The starting design is a 65-residue minibinder that lays two helices and their connecting loop against a DUF3168 domain-containing protein from Rhodococcus. Residues are numbered along these two sequences.

Target: MTTSTPYVPGAIRQFLRSIDEYTTLCPADGIVTGDLPPGDITAPFATITAPSNYGVDPMLRRPLIQIDVWVPRWEILGGDVEPEELAWNIGDLGARLIHKARQQKFRNCTWNAEWIDGPITEVDRQRGVDLPLFRSITRFDVKVVVR

Starting design: SRLERQGDYWIPRVPRAIARHPEHAARIRRYRRPFFEDLLRQLREAGRHESAERYERRLRELGVL

Predicted complex (target, then binder):
């Protein structure tokens, strides 16, 4: 019997990877709890982080979860929607799916999430002026009940 | 299957992207190749050989492969 704190970003990753509507746009291998890889991404990519984790009761945690959707520039994307709009659309889709999810199971816990912010889009040029990534940001208040 | 949904979604979008940016057709084909090579690999590993053959044939017609 363990009472360890659940890895909430992993729970969200598992949930999104299980949904065909989401993984059609954002392949499952590109839904991660870490950082973007250093090279070009070839399809939309999602990074899931937990910038904070509130709560005084070890059996009831309330992490703040952030999902960034990263869409490559149009030459790489090859789609029929502008990259910034696709980043918005994938962020909105993920947020709607997560917000509607009820009593999701992960290891020894259950979680529910509330969509509280975003999508907010921006263009990331840290890799170079000519190498933009189109980003959308959504945030969730996640309630986790640990057994 | 999840992989066929991806193929059915992204393959038709190659010619649509080229139609919007014909001056970049060669770049679009080259940049999309790794994504589709990985998709075909996954289809074959999953035993989805009919879909892999069909997608490969179409991707060759499009000049991606």
């Amino acid at each position: 019997m363990t009472t360890s704190t659940p890895y909430v970003p992993g729970a969200i990753r598992q949930f999104l990877r299980s949904i065909d509507e989401y993984t059609t746009l954002c392949p499952a291998d590109g839904i991660v709890t870490g950082d973007l890889p250093p090279g070009d991404i070839t399809a939309p990519f999602a990074t899931i982080t937990a910038p904070s984790n509130y709560g005084v009761d070890p059996m009831l945690r309330r992490p703040l979860i952030q999902i960034d959707v990263w869409v490559p520039r149009w030459e790489i994307l090859g789609g029929d929607v502008e990259p910034e709009e696709l980043a918005w659309n994938i962020g909105d889709l993920g947020a709607r799916l997560i917000h509607k999810a009820r009593q999701q199971k992960f290891r020894n816990c259950t979680w529910n999430a509330e969509w509280i912010d975003g999508p907010i889009t921006e263009v990331d040029r840290q890799r170079g002026v000519d190498l933009p990534l189109f980003r959308s940001i959504t945030r969730f208040d996640v309630k986790v009940v640990v057994r | 299957s999840r992989l066929e949904r991806q193929g059915d979604y992204w393959i038709p979008r190659v010619p649509r992207a080229i139609a919007r940016h014909p001056e970049h057709a060669a770049r679009i084909r080259r940049y999309r190749r790794p994504f589709f090579e990985d998709l075909l690999r996954q289809l074959r590993e999953a035993g989805r050989h009919e879909s892999a053959e069909r997608y490969e044939r179409r991707l060759r017609e499009l000049g991606v492969l």

The binder's first helix runs from a helical patch on the target, D20 to L25, toward an acidic loop spanning W74 to E82. The binder's connecting loop rests on target W74, and its second helix returns along target E75 to G78 to reach T42 and A43. All structures and binding effects described here are computed, and none has been measured. Each variant is compared with the template, the best design up to that point.

With R5I, modeling suggests that the binder loses much of its affinity. In the template, R5 on the first helix lies against target D20 and forms a salt bridge with it. Isoleucine is shorter, branched and uncharged, so it probably makes a poor neighbor for this carboxylate. The variant cannot be placed reliably, which leaves its contacts unknown.

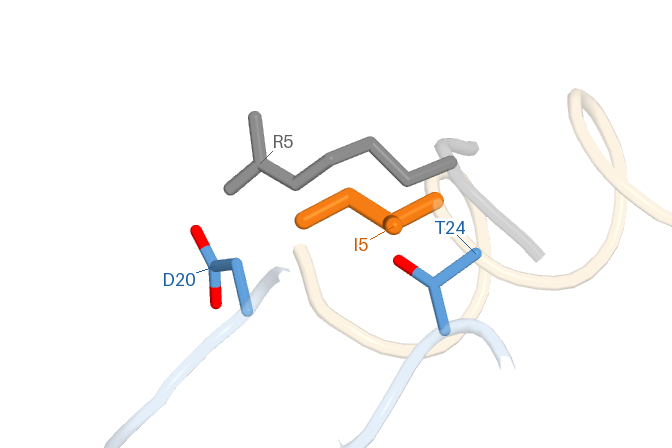
R5I near target D20 and T24, with the old side chain in gray, the new one in orange and target residues in blue. In every panel, a dashed line is a polar contact in that particular model; the text counts only contacts that most of the models share.

When W10L is introduced, predicted binding declines sharply. Binder W10, in the first helix, hydrogen-bonds to the backbone of target T24 and rests against P44 and L77. Leucine is hydrophobic but has neither the broad ring nor its NH donor, and either loss may explain why no dependable binding mode emerges.

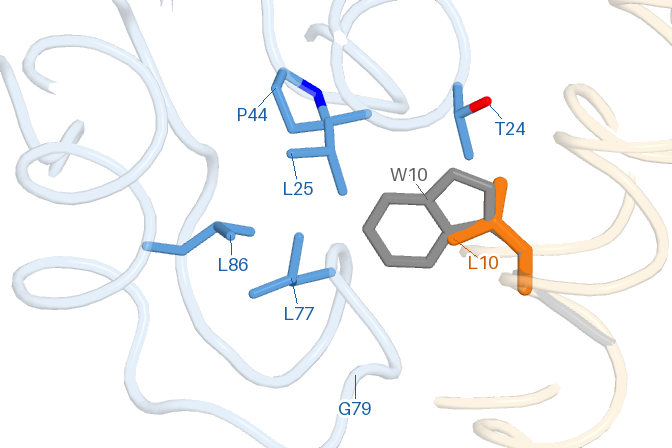
W10L overlaid on the template's pose, with target T24, L25, P44, L77, G79 and L86.

The interaction made by the R2I variant is predicted to gain strength. Near the start of the first helix, arginine touches only target T23, whereas isoleucine lies across D20, T23 and T24. A compact nonpolar side chain appears to suit the threonine methyl groups, outweighing the loss of binder Q6's contact with target P27. This variant becomes the template.

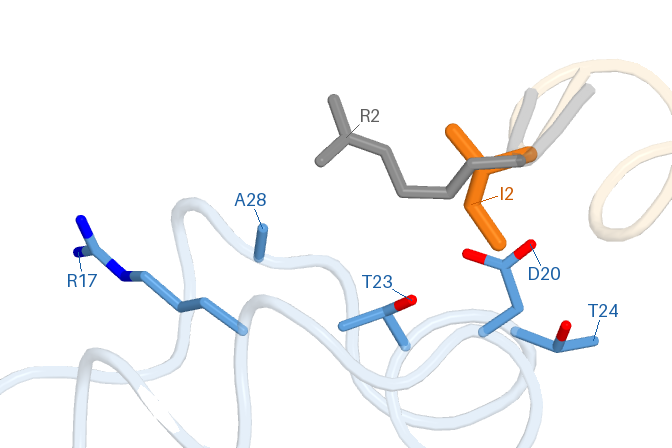
R2I beside target R17, D20, T23, T24 and A28.

R27Y is classed by the prediction as strongly affinity-reducing. Binder R27, on the second helix, forms a salt bridge with target E75, while tyrosine finds no lasting partner. Binder H24 and I28 pick up contacts with that glutamate, but these apparently cannot replace the charge pair.

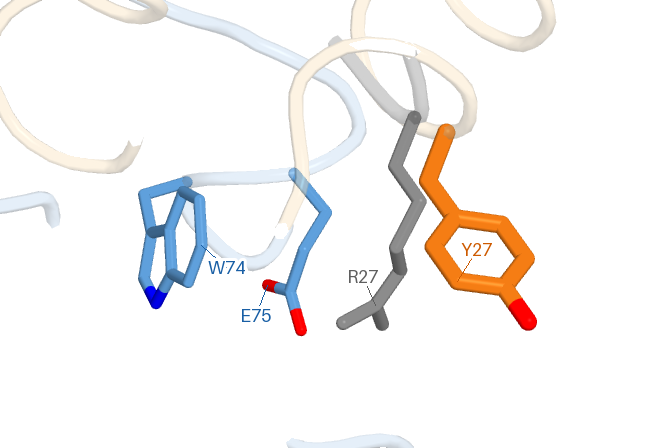
R27Y beside target W74 and E75.

The binder bearing I2V is expected to hold the target about as well as the template does. Valine keeps the contacts with target D20 and T23 and gives up T24, which binder R5 now touches. Either branched hydrophobic residue seems adequate here, and the template retains isoleucine.

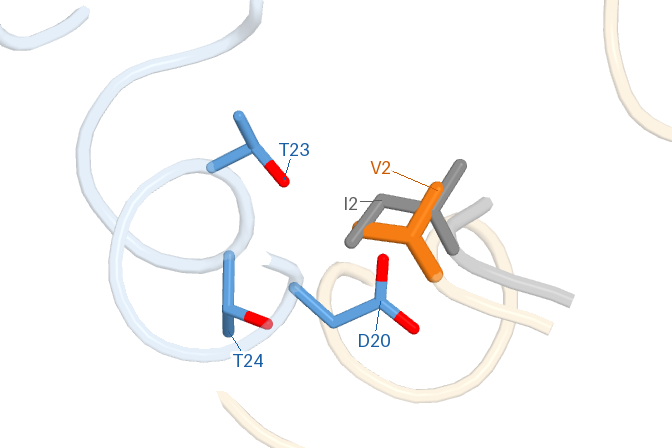
I2V beside target D20, T23 and T24.

Together, G7L, H21R and R32Q are a predicted gain for binding. Position 7, in the first helix, has no persistent target contact as glycine or leucine. In the binder's loop, R21 keeps the histidine's contact with target W74 and adds a salt bridge to E82. On the second helix, Q32 lies against target I76 and L77 but lacks the arginine's hydrogen bonds to the backbone of T42, I76 and L77. The new charge pair is a plausible contributor, although the effects cannot be separated. All three substitutions enter the template.

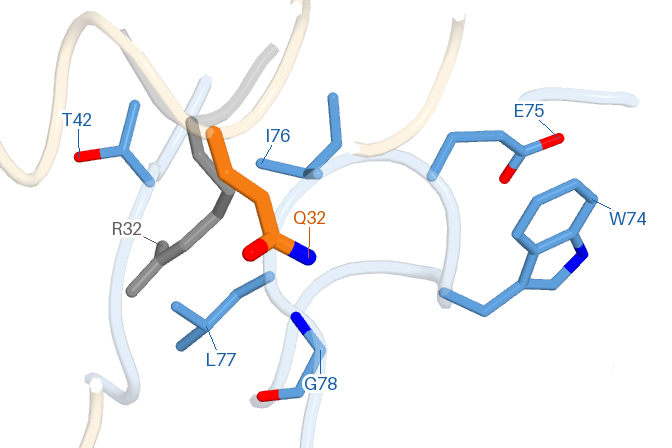
R32Q beside target T42, W74, E75, I76, L77 and G78.

Upon Y31G, the modeled affinity rises greatly. The tyrosine on the second helix lies against target E75 and I76, which glycine only grazes. Its neighbors gain, however: binder R27 reaches target W74, and binder Q32 forms a backbone-to-backbone hydrogen bond with target E75 and another bond to the backbone of G78. The ring may have been holding the helix away from the target loop, so that removing it allows a closer fit. G31 is carried forward.

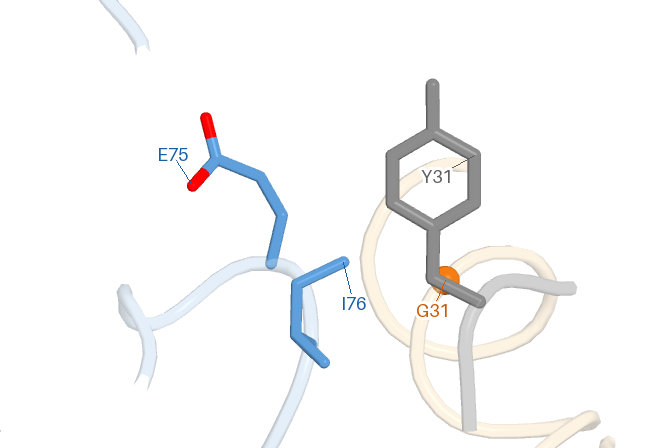
Y31G beside target E75 and I76.

When Q32R restores the original arginine, computed binding holds steady. Glutamine's hydrogen bonds to the target backbone at W74, E75 and G78 give way to bonds at T42 and L77. Both long polar residues seem able to satisfy exposed backbone groups, so glutamine is not essential in this setting. It nevertheless stays in the template.

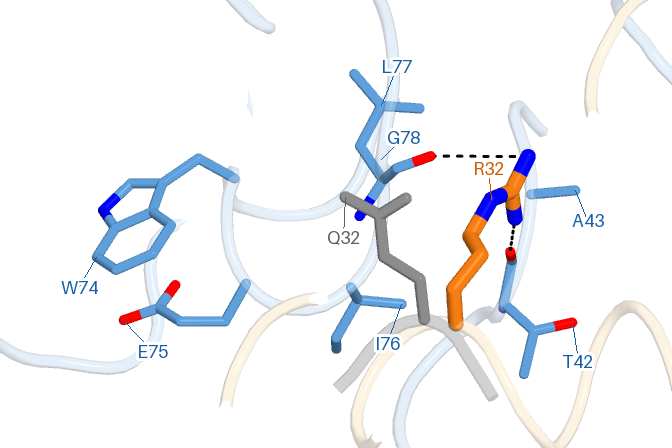
Q32R beside target T42, A43 and W74 through G78.

The R21M variant's interaction is predicted to be far weaker than the template's. Methionine preserves the binder loop's contact with target W74 but cannot form the salt bridge to E82. Covering the tryptophan thus appears insufficient, and the positive charge probably supplies much of what R21 contributes.

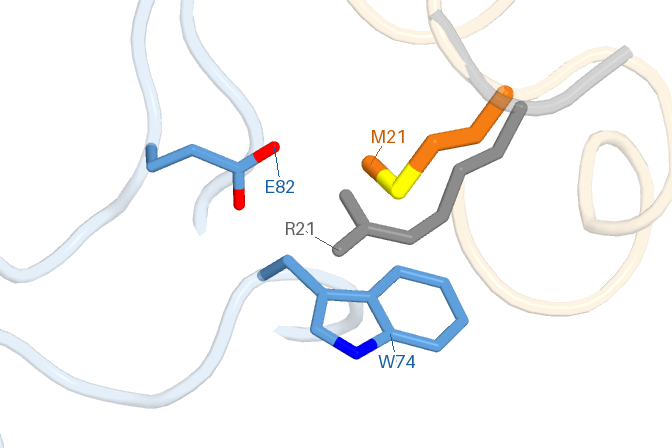
R21M beside target W74 and E82.

The combination of R16Q, I28F and G31D is computed to be severely affinity-reducing. It removes the salt bridge from binder R16 to target D80, enlarges the residue resting on target W74, and places a carboxylate near target E75 where glycine left room. Lost attraction, crowding and repulsion are all possible, but the variant's placement is too uncertain to distinguish them.

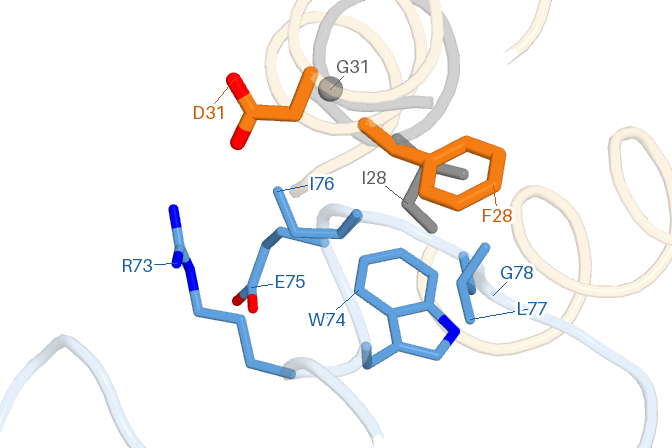
I28F and G31D near target R73 through G78.

A binder carrying Q6F, R27M and Q32H is predicted to hold the target far less well. In the template, binder Q6 hydrogen-bonds to the backbone of target T23, R27 pairs with target E75, and Q32 bonds along the target loop. Phenylalanine and methionine cannot reproduce those polar interactions, and histidine has a different reach. No trustworthy complex results, and no single substitution can be blamed.

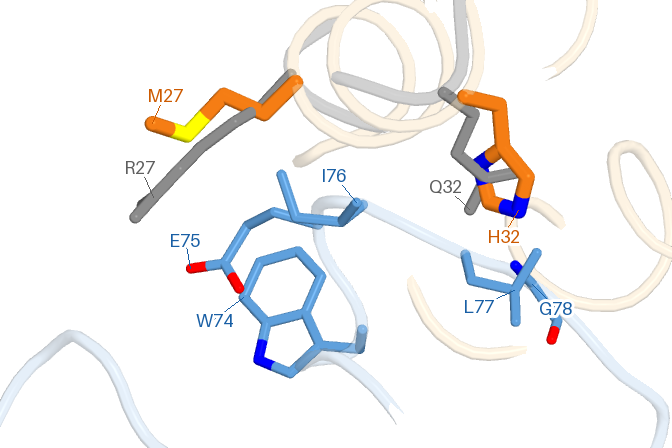
Q32H and R27M overlaid on the template's pose, with target W74 through G78.

Taken together, R13E, A17K and F35N are a large predicted loss for binding. R13E reverses the charge of a first-helix residue paired with target D80. A17K adds length where alanine just brushes target G78 and G79, and F35N removes the second helix's ring from target T42, A43 and L77. Repulsion from D80 is a reasonable suspicion, but the changes are confounded and the binding mode is unresolved.

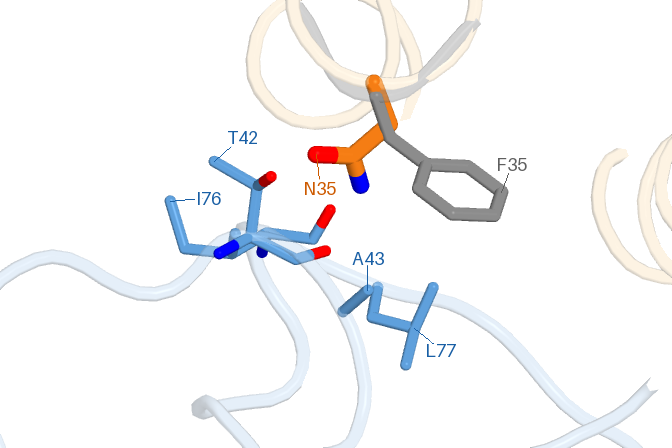
F35N overlaid on the template's pose, with target T42, A43, I76 and L77.

Modeling suggests that the binder loses affinity upon A17M. Alanine, late in the first helix, scarcely meets target G78 and G79, whereas methionine makes definite contact with W74 and G78. The added contacts do not explain the decline; a larger side chain may simply be harder to accommodate so close to the target backbone.

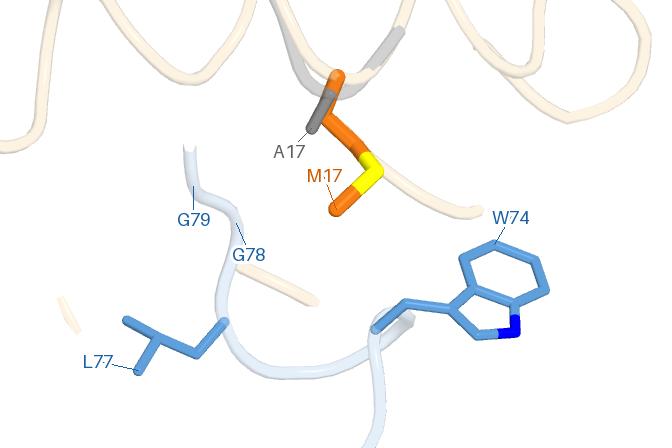
A17M beside target W74, L77, G78 and G79.

With R20Y in the template, predicted binding falls steeply. Binder R20, at the end of the first helix, hydrogen-bonds to the backbone of target G79, D80 and V81 and forms a salt bridge with E82. Tyrosine touches and hydrogen-bonds only to E82. A neutral hydroxyl seems a poor replacement for a guanidinium group that can serve backbone carbonyls and a carboxylate at once.

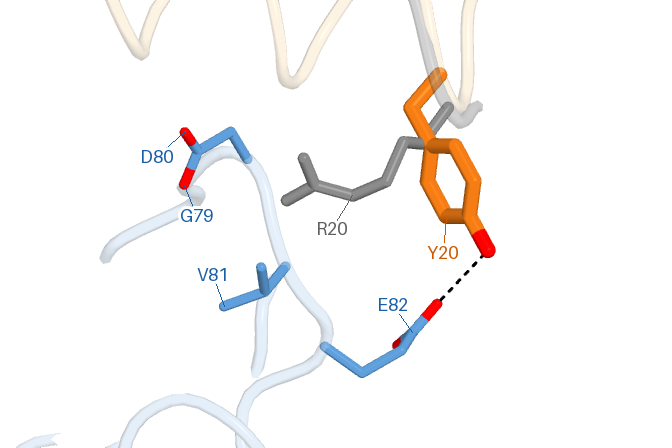
R20Y beside target G79, D80, V81 and E82.

The modeled interaction of the Q6N variant loses strength. Asparagine keeps the hydrogen bond to the backbone of target T23, adds one to T24, and trades contact with T24 for contact with P27. Meanwhile, binder I2 loses target D20 and T23, and binder D38 comes near the like-charged target D29. The shorter side chain may shift the helix, at a cost greater than its local gain.

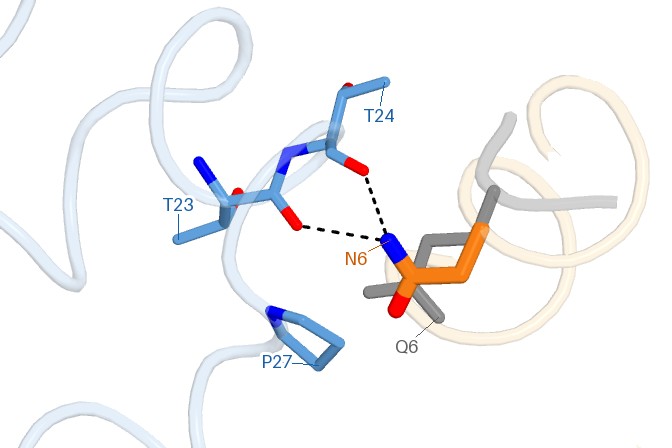
Q6N beside target T23, T24 and P27.

Y9R falls among the substitutions predicted to reduce affinity heavily. Binder Y9, on the first helix, covers target T24 and L25. A flexible, charged arginine probably suits that largely nonpolar surface less well than a flat ring, though the model finds no convincing arrangement in which to check this.

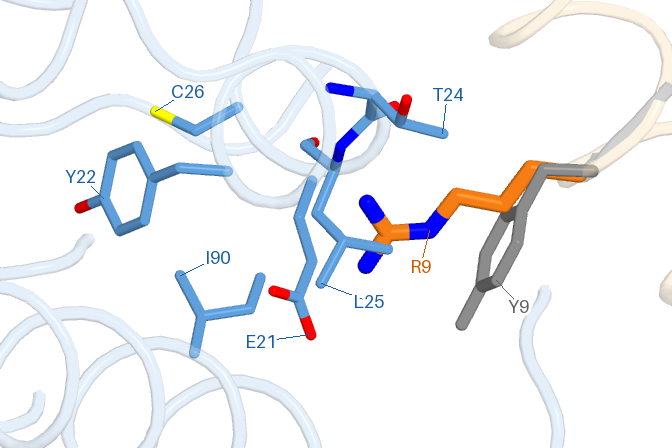
Y9R overlaid on the template's pose, with target E21, Y22, T24, L25, C26 and I90.

The binder bearing F35N alone is expected to hold the target less well than the template does. Phenylalanine sits against target T42, A43 and L77, which the small, polar asparagine hardly reaches. Binder Q32 also loses its hydrogen bonds to target E75 and G78, suggesting that the ring helps seat the second helix. The decline is milder than when R13E and A17K accompany it, so that pair probably adds harm of its own.

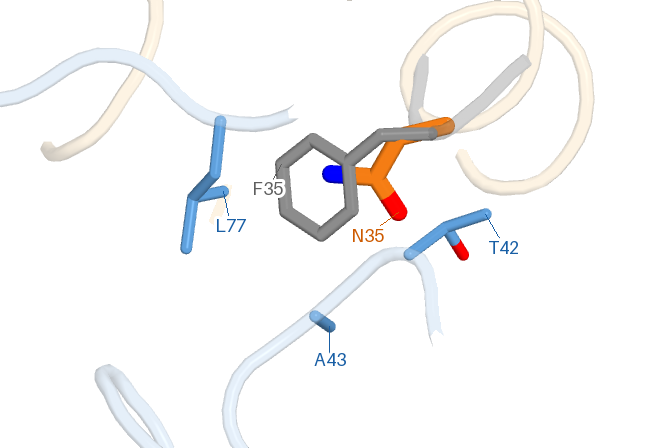
F35N beside target T42, A43 and L77.

R5H, Y9W and R20H jointly amount to a major computed loss for binding. These first-helix changes alter the residue against target D20, enlarge the ring on target T24 and L25, and replace the arginine bonded to target G79 through E82 with a shorter, mostly neutral histidine. Each position has already proved sensitive in the predictions, but with no reliable model of this complex their shares remain unknown.

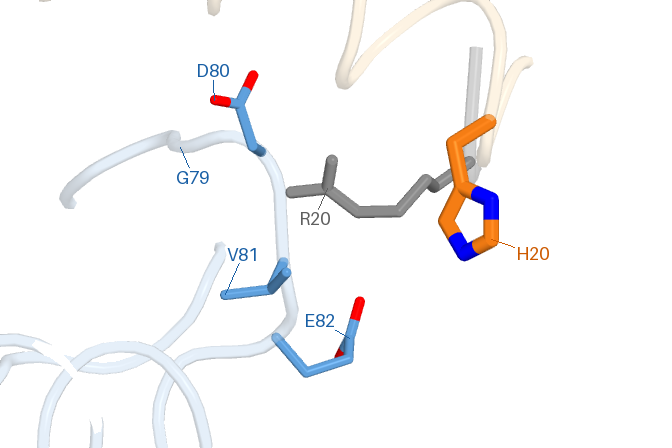
R20H overlaid on the template's pose, with target G79, D80, V81 and E82.

Upon W10V, the binder is predicted to lose much of its affinity. In this template, W10 bonds to the backbone of target T24 and touches L25, P44, L77, G78 and L86, linking the helical patch to the loop. Valine could neither span that space nor donate the hydrogen bond, and the variant has no well-defined position on the target. As with leucine, hydrophobicity alone appears inadequate.

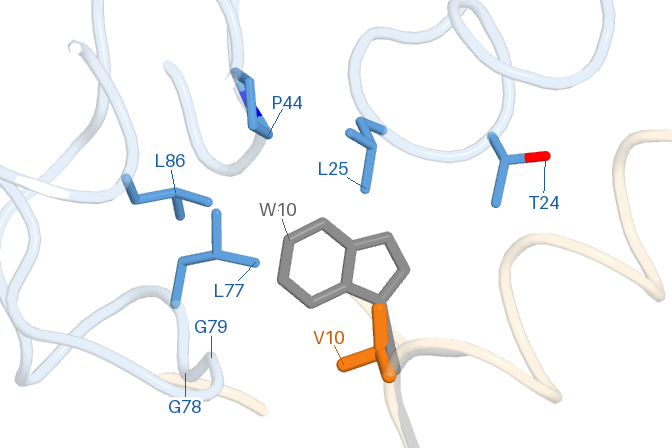
W10V overlaid on the template's pose, with target T24, L25, P44, L77, G78, G79 and L86.

The best design overall carries R2I, G7L, H21R, Y31G and R32Q. It is predicted to bind far better than the starting design, and its interface is modeled with confidence.

Final design: SILERQLDYWIPRVPRAIARRPEHAARIRRGQRPFFEDLLRQLREAGRHESAERYERRLRELGVL

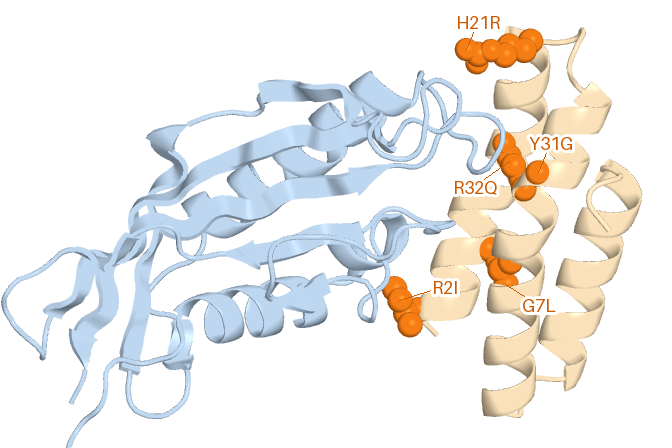
The final complex, with the target in pale blue, the binder in pale orange and the side chains that differ from the start as orange spheres.

Against this target, the predictions favor an aromatic core flanked by arginines. Binder position 10 calls for tryptophan between target T24, P44 and L77, supported by tyrosine at 9 over target T24 and L25 and phenylalanine at 35 over target T42, A43 and L77. Along the acidic loop, they favor arginine at binder positions 20 and 21 for target E82 and at 27 for target E75. Binder R13 and R16 pair with target D80, although neither is tested alone. At the helical patch, the preferred binder residues are isoleucine or valine at 2, arginine at 5 and glutamine at 6, while glutamine and arginine serve about equally at 32.

Where the binder passes close to the target loop, the predictions favor small residues, with glycine at binder position 31 and alanine at 17. They argue against bulk at those sites, against trading the aromatic core for aliphatic or polar side chains, and against neutralizing the arginines that face target E75 and E82.